The target is a LURP-one-related family protein.

Target sequence: MIYHIKQKMLSFKDEFTIYNAQGQELFYVEEKLLSFGKKFFMRDREGREVLSIEEKVLSLLATYEVYIGGQLAATVKKDVSFFRPKYTIQGLDWEIQGDFLAHDYRITEDGRTIANVSKAYLSWSDTYQIDIVDEDYADVLLGIVIVIDAVLASEQKE

Starting minibinder: QIDEREARQLRLLLKLAEKILRRQGDSARSRRFMRRARELLEQLDAGSPGIAAAANRYLDEVQRSQ

Predicted complex (target, then binder):
């Protein structure tokens, strides 16, 4: 299924809204700045937590943990790279690759694409779309995409 | 009755538990995901006892198949 993400950058935090293909709001992602790094909460329209994301501040390279039902589902780490960002997903045997700065990348399992991220070309010029192949993993896949955006946004701020 | 949001989270937890068991084996991690899935099933079973029994049997089969 197709999802759309719109990011709103504020002076002190980032916010994200996730829409279905029909433009209806599904999830809200709110950043909270803590003494020990960033934490994001993805909530449904009724304010119920769908997942949380926690920055690991003691890592040399950007590292974020994705929690589902209070359990660590995946860790997303920025890899050492010379020219363009690269990332590793740990915990679910998934790979992530592509042009992250261009919002043109994929998540794969055993070489099979399970999510595609691309720039939205329609009336949503400041959004991007996510095509999720296995809907049963949609929430954790959306969480991983939010992590990538959070890392990219953090690297662009002064 | 079963809330669609709770059913969605249950399906995700079950899929994560199965994936971790099949790929990484029985571990503290796989048991934590399995426990969380069973806890949610017990909350849902208050309205539909047959569904929880079937889902718990599925989880037991996944655990044995590793």
């Amino acid at each position: 299924m197709i999802y759309h993400i719109k990011q709103k950058m504020l002076s002190f935090k980032d916010e994200f809204t996730i829409y279905n293909a029909q433009g209806q709001e599904l999830f809200y992602v709110e950043e909270k700045l803590l003494s020990f790094g960033k934490k994001f909460f993805m909530r449904d329209r009724e304010g119920r937590e769908v997942l949380s994301i926690e920055e690991k501040v003691l890592s040399l390279l950007a590292t974020y943990e994705v929690y589902i039902g209070g359990q660590l589902a995946a860790t997303v780490k920025k890899d050492v790279s010379f020219f363009r960002p690269k990332y590793t997903i740990q915990g679910l045997d998934w790979e992530i690759q592509g042009d992250f700065l261009a919002h043109d990348y994929r998540i794969t399992e055993d070489g099979r694409t399970i999510a595609n991220v691309s720039k939205a070309y329609l009336s949503w010029s400041d959004t991007y779309q996510i095509d999720i192949v296995d809907e049963d993993y949609a929430d954790v896949l959306l969480g991983i995409v939010i992590v990538i955006d959070a890392v990219l946004a953090s690297e662009q701020k002064e | 009755q079963i809330d669609e949001r709770e059913a969605r989270q249950l399906r995700l937890l079950l899929k994560l538990a199965e994936k971790i068991l099949r790929r990484q084996g029985d571990s503290a991690r796989s048991r934590r995901f399995m426990r969380r899935a069973r806890e949610l099933l017990e909350q849902l079973d208050a309205g539909s006892p047959g569904i929880a029994a079937a889902a718990n049997r599925y989880l037991d089969e996944v655990q044995r198949s590793q």

All structures and binding effects described here are computed predictions, not measurements.

Trial 1. What do R5F and N56Q do to the starting binder? In helix 1, R5 forms a salt bridge with target D44 but lies against the positive target R48. N56, in helix 3, has no lasting contact.

Prediction: The variant is a better predicted binder and becomes the reference. F5 rests against target R48, E49 and V50. Replacing charge repulsion with aromatic packing plausibly helps, though the two mutations are not tested separately.

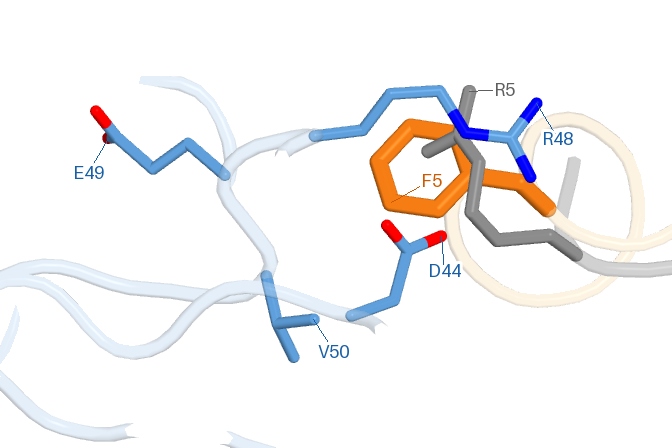
R5F beside target D44, R48, E49 and V50, with the old side chain gray, the new one orange and target residues blue. Only one of the repeated predictions is pictured each time, with dashes for its possible hydrogen bonds; the text counts only contacts that most of the models share.

Trial 2. How do L13M, K19I and R23K fare in helix 1? L13 touches target I68. K19 lies against target L92, W94 and Y137 and pairs with E109, while R23 pairs with target D93, E109 and D110.

Prediction: The modelled interaction gets stronger, and all three mutations carry forward. M13 reaches target Q71 and A73, I19 covers target L92 and Y137, and K23 still pairs with target D93. Binder Q9 gains hydrogen bonds to the backbone of target E49 and V50. Nonpolar packing may outweigh the lost salt bridges.

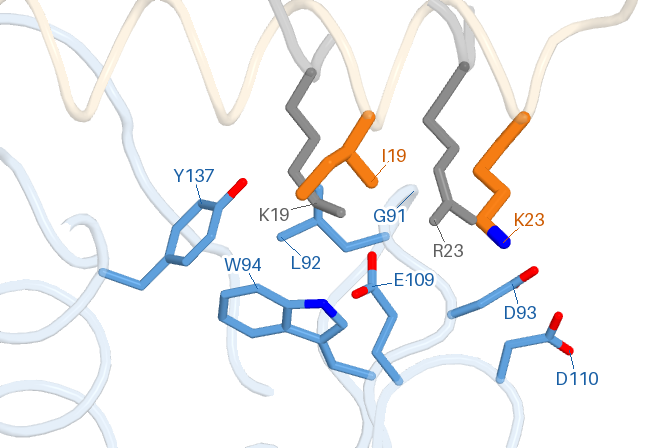
K19I and R23K near target L92, D93, E109 and Y137.

Trial 3. What follows from I20Q, Y58A and Q63R? I20, in helix 1, touches target L92. In helix 3, Y58 has no lasting contact and Q63 hydrogen-bonds to target Q71 and L72.

Prediction: The design ranks lower, so the reference stays. Q20 only grazes target G91, and neither A58 nor R63 engages the target. Losing the nonpolar cover over target L92 is one likely cost.

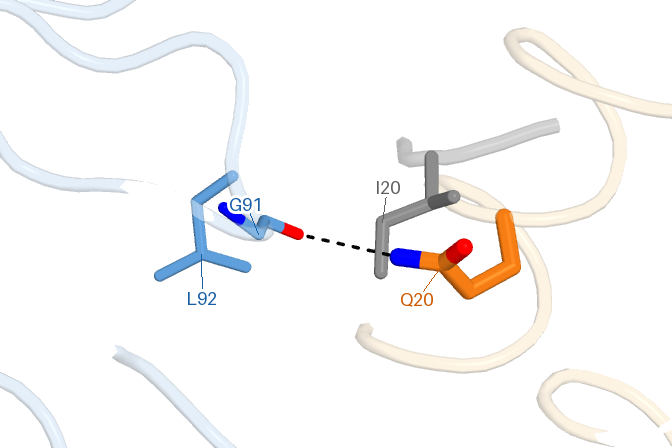
I20Q beside target G91 and L92.

Trial 4. What if Q63R comes with A7R and L21V instead? Q63 bonds to target Q71 and L72, whereas A7 and L21, in helix 1, have no regular target partner.

Prediction: This combination is predicted to improve binding and becomes the reference. R7 and V21 stay off the interface, and R63 merely brushes target Q71. Binder R11 gains a salt bridge with target D136, and binder I19 reaches target W94. The mutated residues' own contacts do not explain the gain.

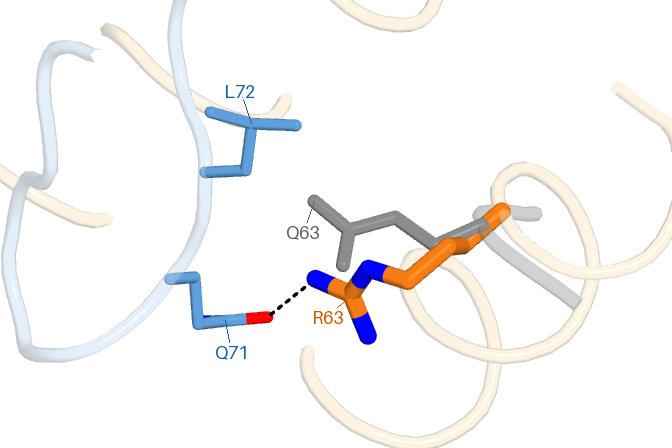
Q63R beside target Q71 and L72.

Trial 5. What happens with R8L, R11A and R22S? These helix 1 arginines form salt bridges with target D139, D136 and E109, respectively.

Prediction: The variant is a far poorer predicted binder and is dropped. It cannot be placed reliably on the target, so its contacts are unknown. Charge pairing with this acidic surface probably helps position the helix.

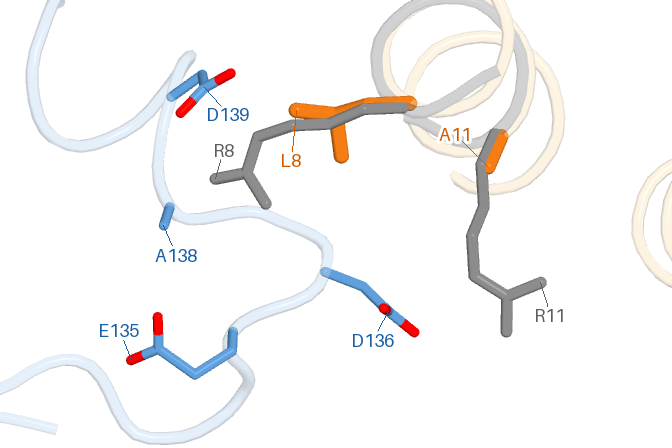
R8L and R11A, laid onto the reference pose, near target D136 and D139.

Trial 6. How do Q9E, M13R and K23R compare with the reference? Q9 bonds to the backbone of target E49 and V50, M13 touches target I68 and A73, and K23 now lies on target L92 and D93 and pairs with D110.

Prediction: The ranking is about the same, and the reference stands. E9 loses the backbone bonds, but R13 hydrogen-bonds to target Q71 and R23 pairs with target D93. Gains and losses may cancel.

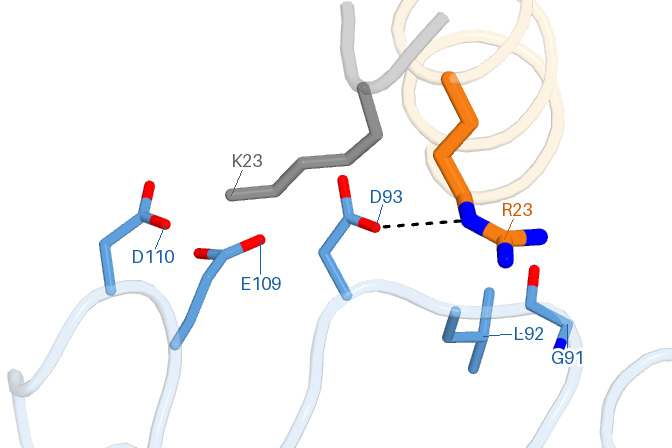
K23R near target G91, L92, D93 and D110.

Trial 7. What is the effect of I19V, L59E and R63M? I19 sits against target L92, W94 and Y137, while L59 and R63, in helix 3, skim target Q71.

Prediction: The modelled interaction gets much weaker, and the mutations are discarded. V19 reaches only target L92, and E59 and M63 make no lasting contact. Valine may be too short for this hydrophobic patch, and E59 adds negative charge against an acidic target.

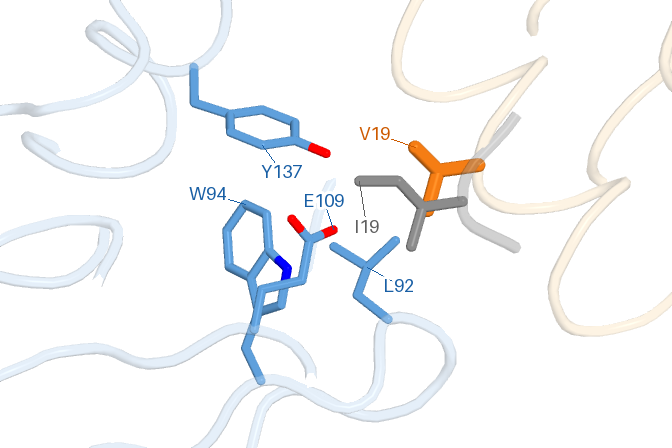
I19V beside target L92, W94 and Y137.

Trial 8. What do F5I, L16I and R63A bring? F5 touches target R48 and V50. L16, in helix 1, nestles among target A73, L92, W94, Y137 and V140, and R63 brushes target Q71.

Prediction: The design ranks far lower and is set aside. No dependable bound arrangement emerges. Isoleucine branches next to the backbone and may fit these helical sites badly, but no single mutation can be blamed.

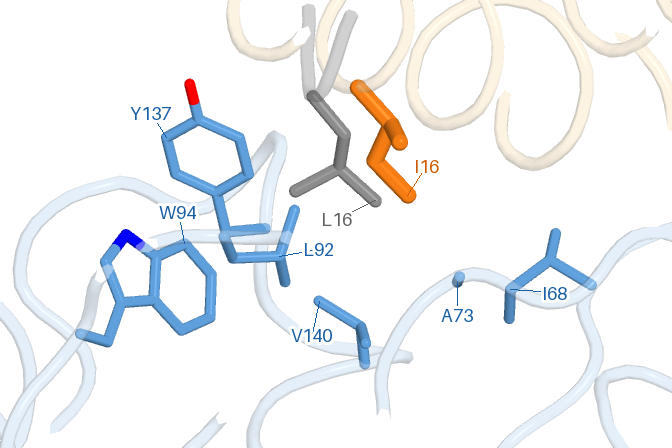
L16I among target A73, L92, W94, Y137 and V140.

Trial 9. How does the binder respond to F5V, Q56M and L59K? F5 rests on target R48 and V50. Q56 now hydrogen-bonds to target Q71, which L59 grazes.

Prediction: It is a poorer predicted binder, so the reference remains. V5 hardly reaches target R48, while M56 touches target Q71 and K59 hydrogen-bonds to it. Binder Q9 loses its backbone bonds. The smaller side chain at position 5 may loosen this end of the helix.

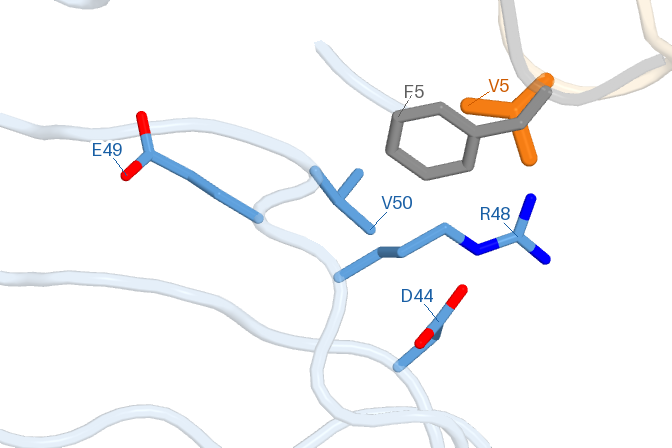
F5V near target R48 and V50.

Trial 10. What comes of D3T, L16F and L59A? D3, in the opening loop, pairs with target R48. L16 occupies the hydrophobic patch around target L92 and Y137, and L59 skims target Q71.

Prediction: The mutations are predicted to impair binding greatly and are not kept. T3 and A59 lose contact. F16 retains leucine's partners, but binder M13, I19 and I20 lose target A73, W94 and L92, respectively. The bulky ring may prop its neighbours away, and the missing salt bridge may add to the cost.

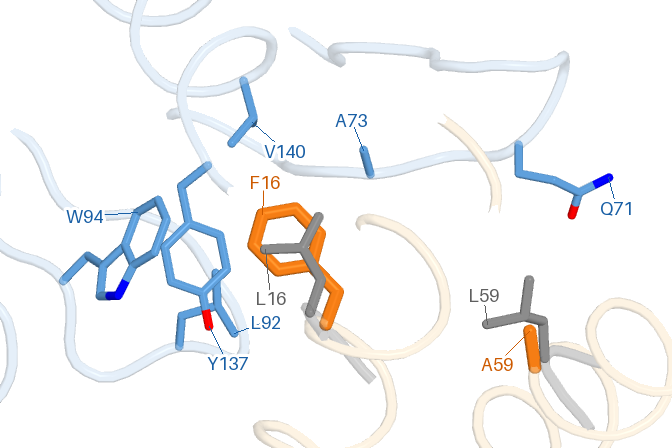
L16F and L59A with target Q71, A73, L92, W94 and Y137.

Trial 11. Where do Q9F, M13R and I19E leave the design? Q9 bonds to the target backbone, M13 touches target I68 and A73, and I19 covers target L92, W94 and Y137.

Prediction: It ranks far below the reference, which stays. F9 meets target I68 and G69 without hydrogen bonds, and R13 bonds to target Q71. E19 gives up the hydrophobic contacts and sits near the negative target E109, a likely source of repulsion.

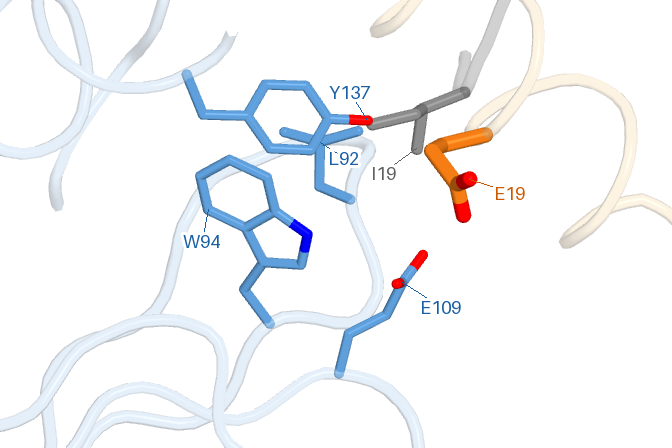
I19E near target L92, W94, E109 and Y137.

Trial 12. What about L14V, K23R and Q56N? L14, in helix 1, has no regular target partner, K23 pairs with target D110, and Q56 bonds to target Q71.

Prediction: The modelled interaction is essentially unchanged, and the reference is retained. V14 stays off the interface, R23 pairs with target D93 and D110, and N56 keeps the hydrogen bond. These conservative swaps appear to preserve the relevant chemistry.

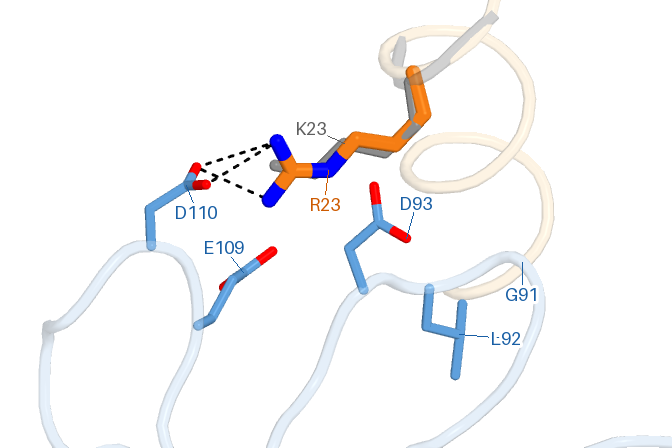
K23R beside target D93, E109 and D110.

Trial 13. How do K15R, Q56M and L59E perform? K15, in helix 1, pairs with target D134 and D136 and touches Y137. Q56 bonds to target Q71, which L59 brushes.

Prediction: A much poorer predicted binder results and is dropped. R15 keeps the salt bridges and adds a hydrogen bond to target Y137, but M56 and E59 leave target Q71, and binder Q9 loses its backbone bonds. Suspicion falls on the helix 3 changes, especially as L59E also appears in trial 7.

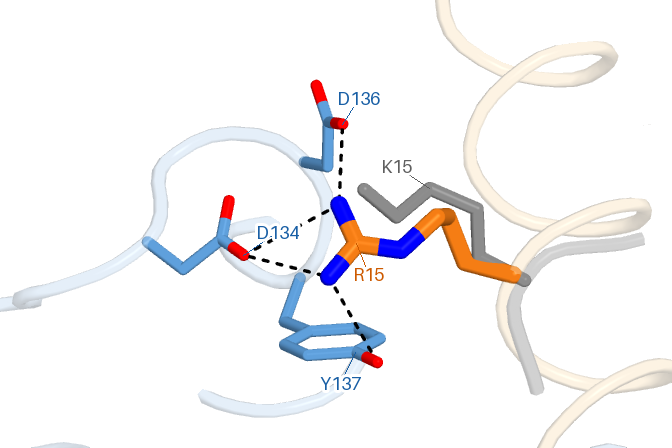
K15R beside target D134, D136 and Y137.

Trial 14. What do I20T and K23R do together? Both I20 and K23 touch target L92, and K23 also pairs with target D110.

Prediction: The modelled interaction gets weaker, so neither is kept. T20 scarcely reaches target L92, while R23 pairs with target D93, E109 and D110. Since K23R appears in the neutral trials 6 and 12, the smaller, more polar threonine is the likelier cause.

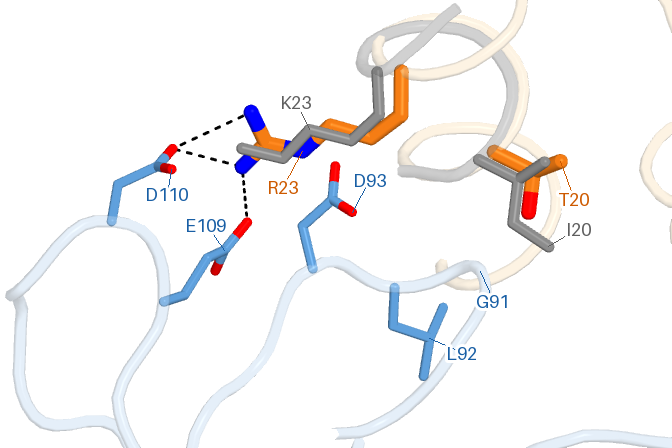
K23R and I20T near target L92, D93, E109 and D110.

Trial 15. What results from Q9E, K23R and Y58F? Q9 bonds to the backbone of target E49 and V50, K23 pairs with target D110, and Y58 has no lasting contact.

Prediction: The design ranks about level with the reference and does not replace it. E9 lies against target I68 and G69, R23 pairs with target D93 and D110, and F58 stays off the interface. The backbone bonds seem dispensable in this setting.

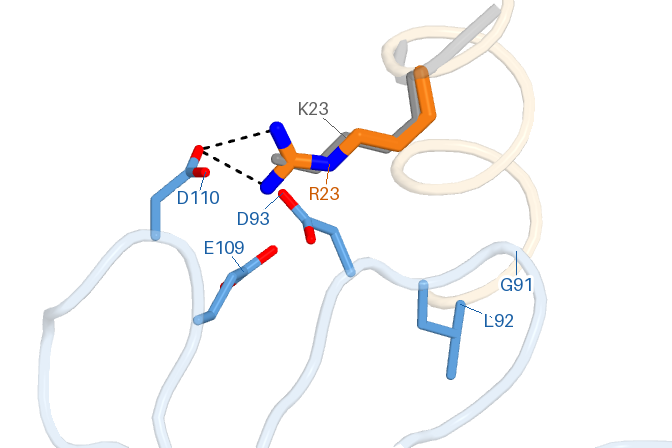
K23R with target L92, D93 and D110.

Trial 16. How does the design fare with F5M, R8A and R11L? F5 touches target R48 and V50, while R8 and R11 pair with target D139 and D136.

Prediction: It ranks far lower and is discarded. Its position on the target is too uncertain to assign contacts. As in trial 5, both arginines are gone, suggesting that their charges matter, although F5M may contribute.

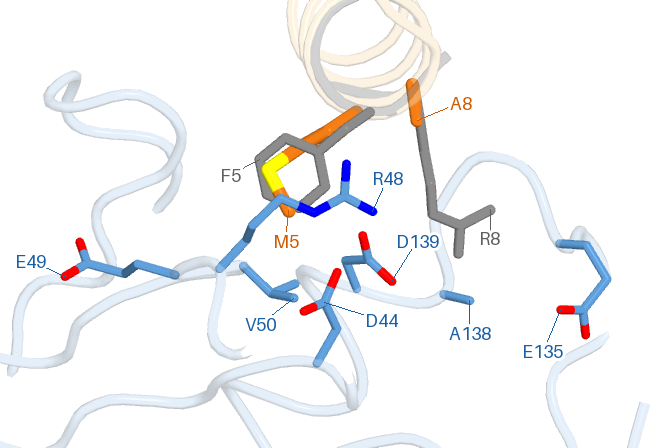
F5M and R8A, laid onto the reference pose, near target R48, V50 and D139.

Trial 17. What happens with F5E, R8E and K15R? F5 rests on target R48 and V50, R8 pairs with target D139, and K15 with target D134 and D136.

Prediction: These mutations are predicted to impair binding severely, and the reference stands. E5 pairs with target R48 but approaches the negative D44. E8 loses contact, and R15 keeps only the salt bridge to target D136. The acidic surface probably repels the added glutamates.

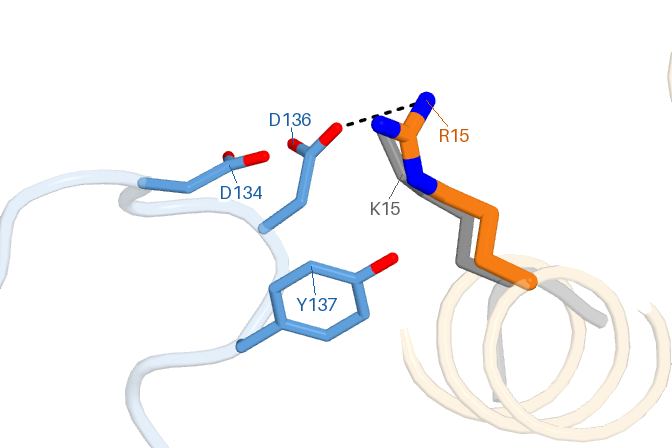
K15R near target D134, D136 and Y137.

The best design overall comes from trial 4. It carries R5F, A7R, L13M, K19I, L21V, R23K, N56Q and Q63R, and is a far better predicted binder than the start, with a confidently modelled interface.

Final sequence: QIDEFERRQLRLMLKLAEIIVRKQGDSARSRRFMRRARELLEQLDAGSPGIAAAAQRYLDEVRRSQ

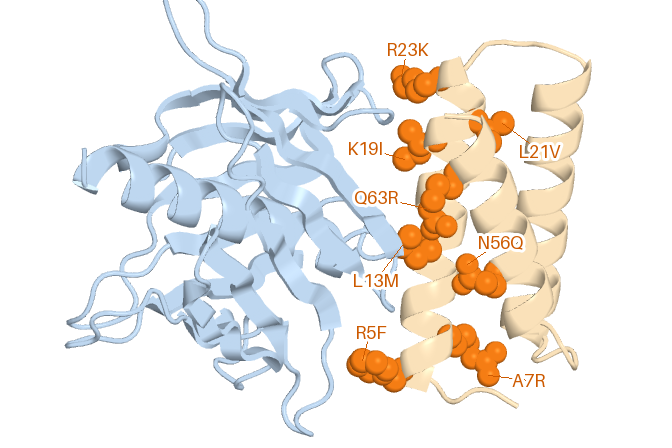
The final complex, with the target pale blue, the binder pale orange and side chains that differ from the start as orange spheres.

Against this target, the predictions favor a binder whose first helix presents a closely fitted nonpolar face. Binder L12, M13, L16, I19 and I20 cover the patch formed by target I68, A73, L92, W94, Y137 and V140. Leucine at 16, isoleucine at 19 and 20, and phenylalanine at 5, against target R48 and V50, are the preferred choices, though these preferences are inferred from grouped mutations.

Around that face, the predictions favor positive side chains at binder positions 8, 11, 15, 22 and 23, opposite target D139, D136, D134, E109 and D110. Either lysine or arginine serves at 23. Binder D3 complements target R48, an amide at 56 can bond to target Q71, and position 9 tolerates glutamine or glutamate. The combinations to avoid remove the arginines at 8 and 11, reshape 16, put smaller or polar residues at 5, 19 or 20, or place glutamate at 5, 8, 19 or 59.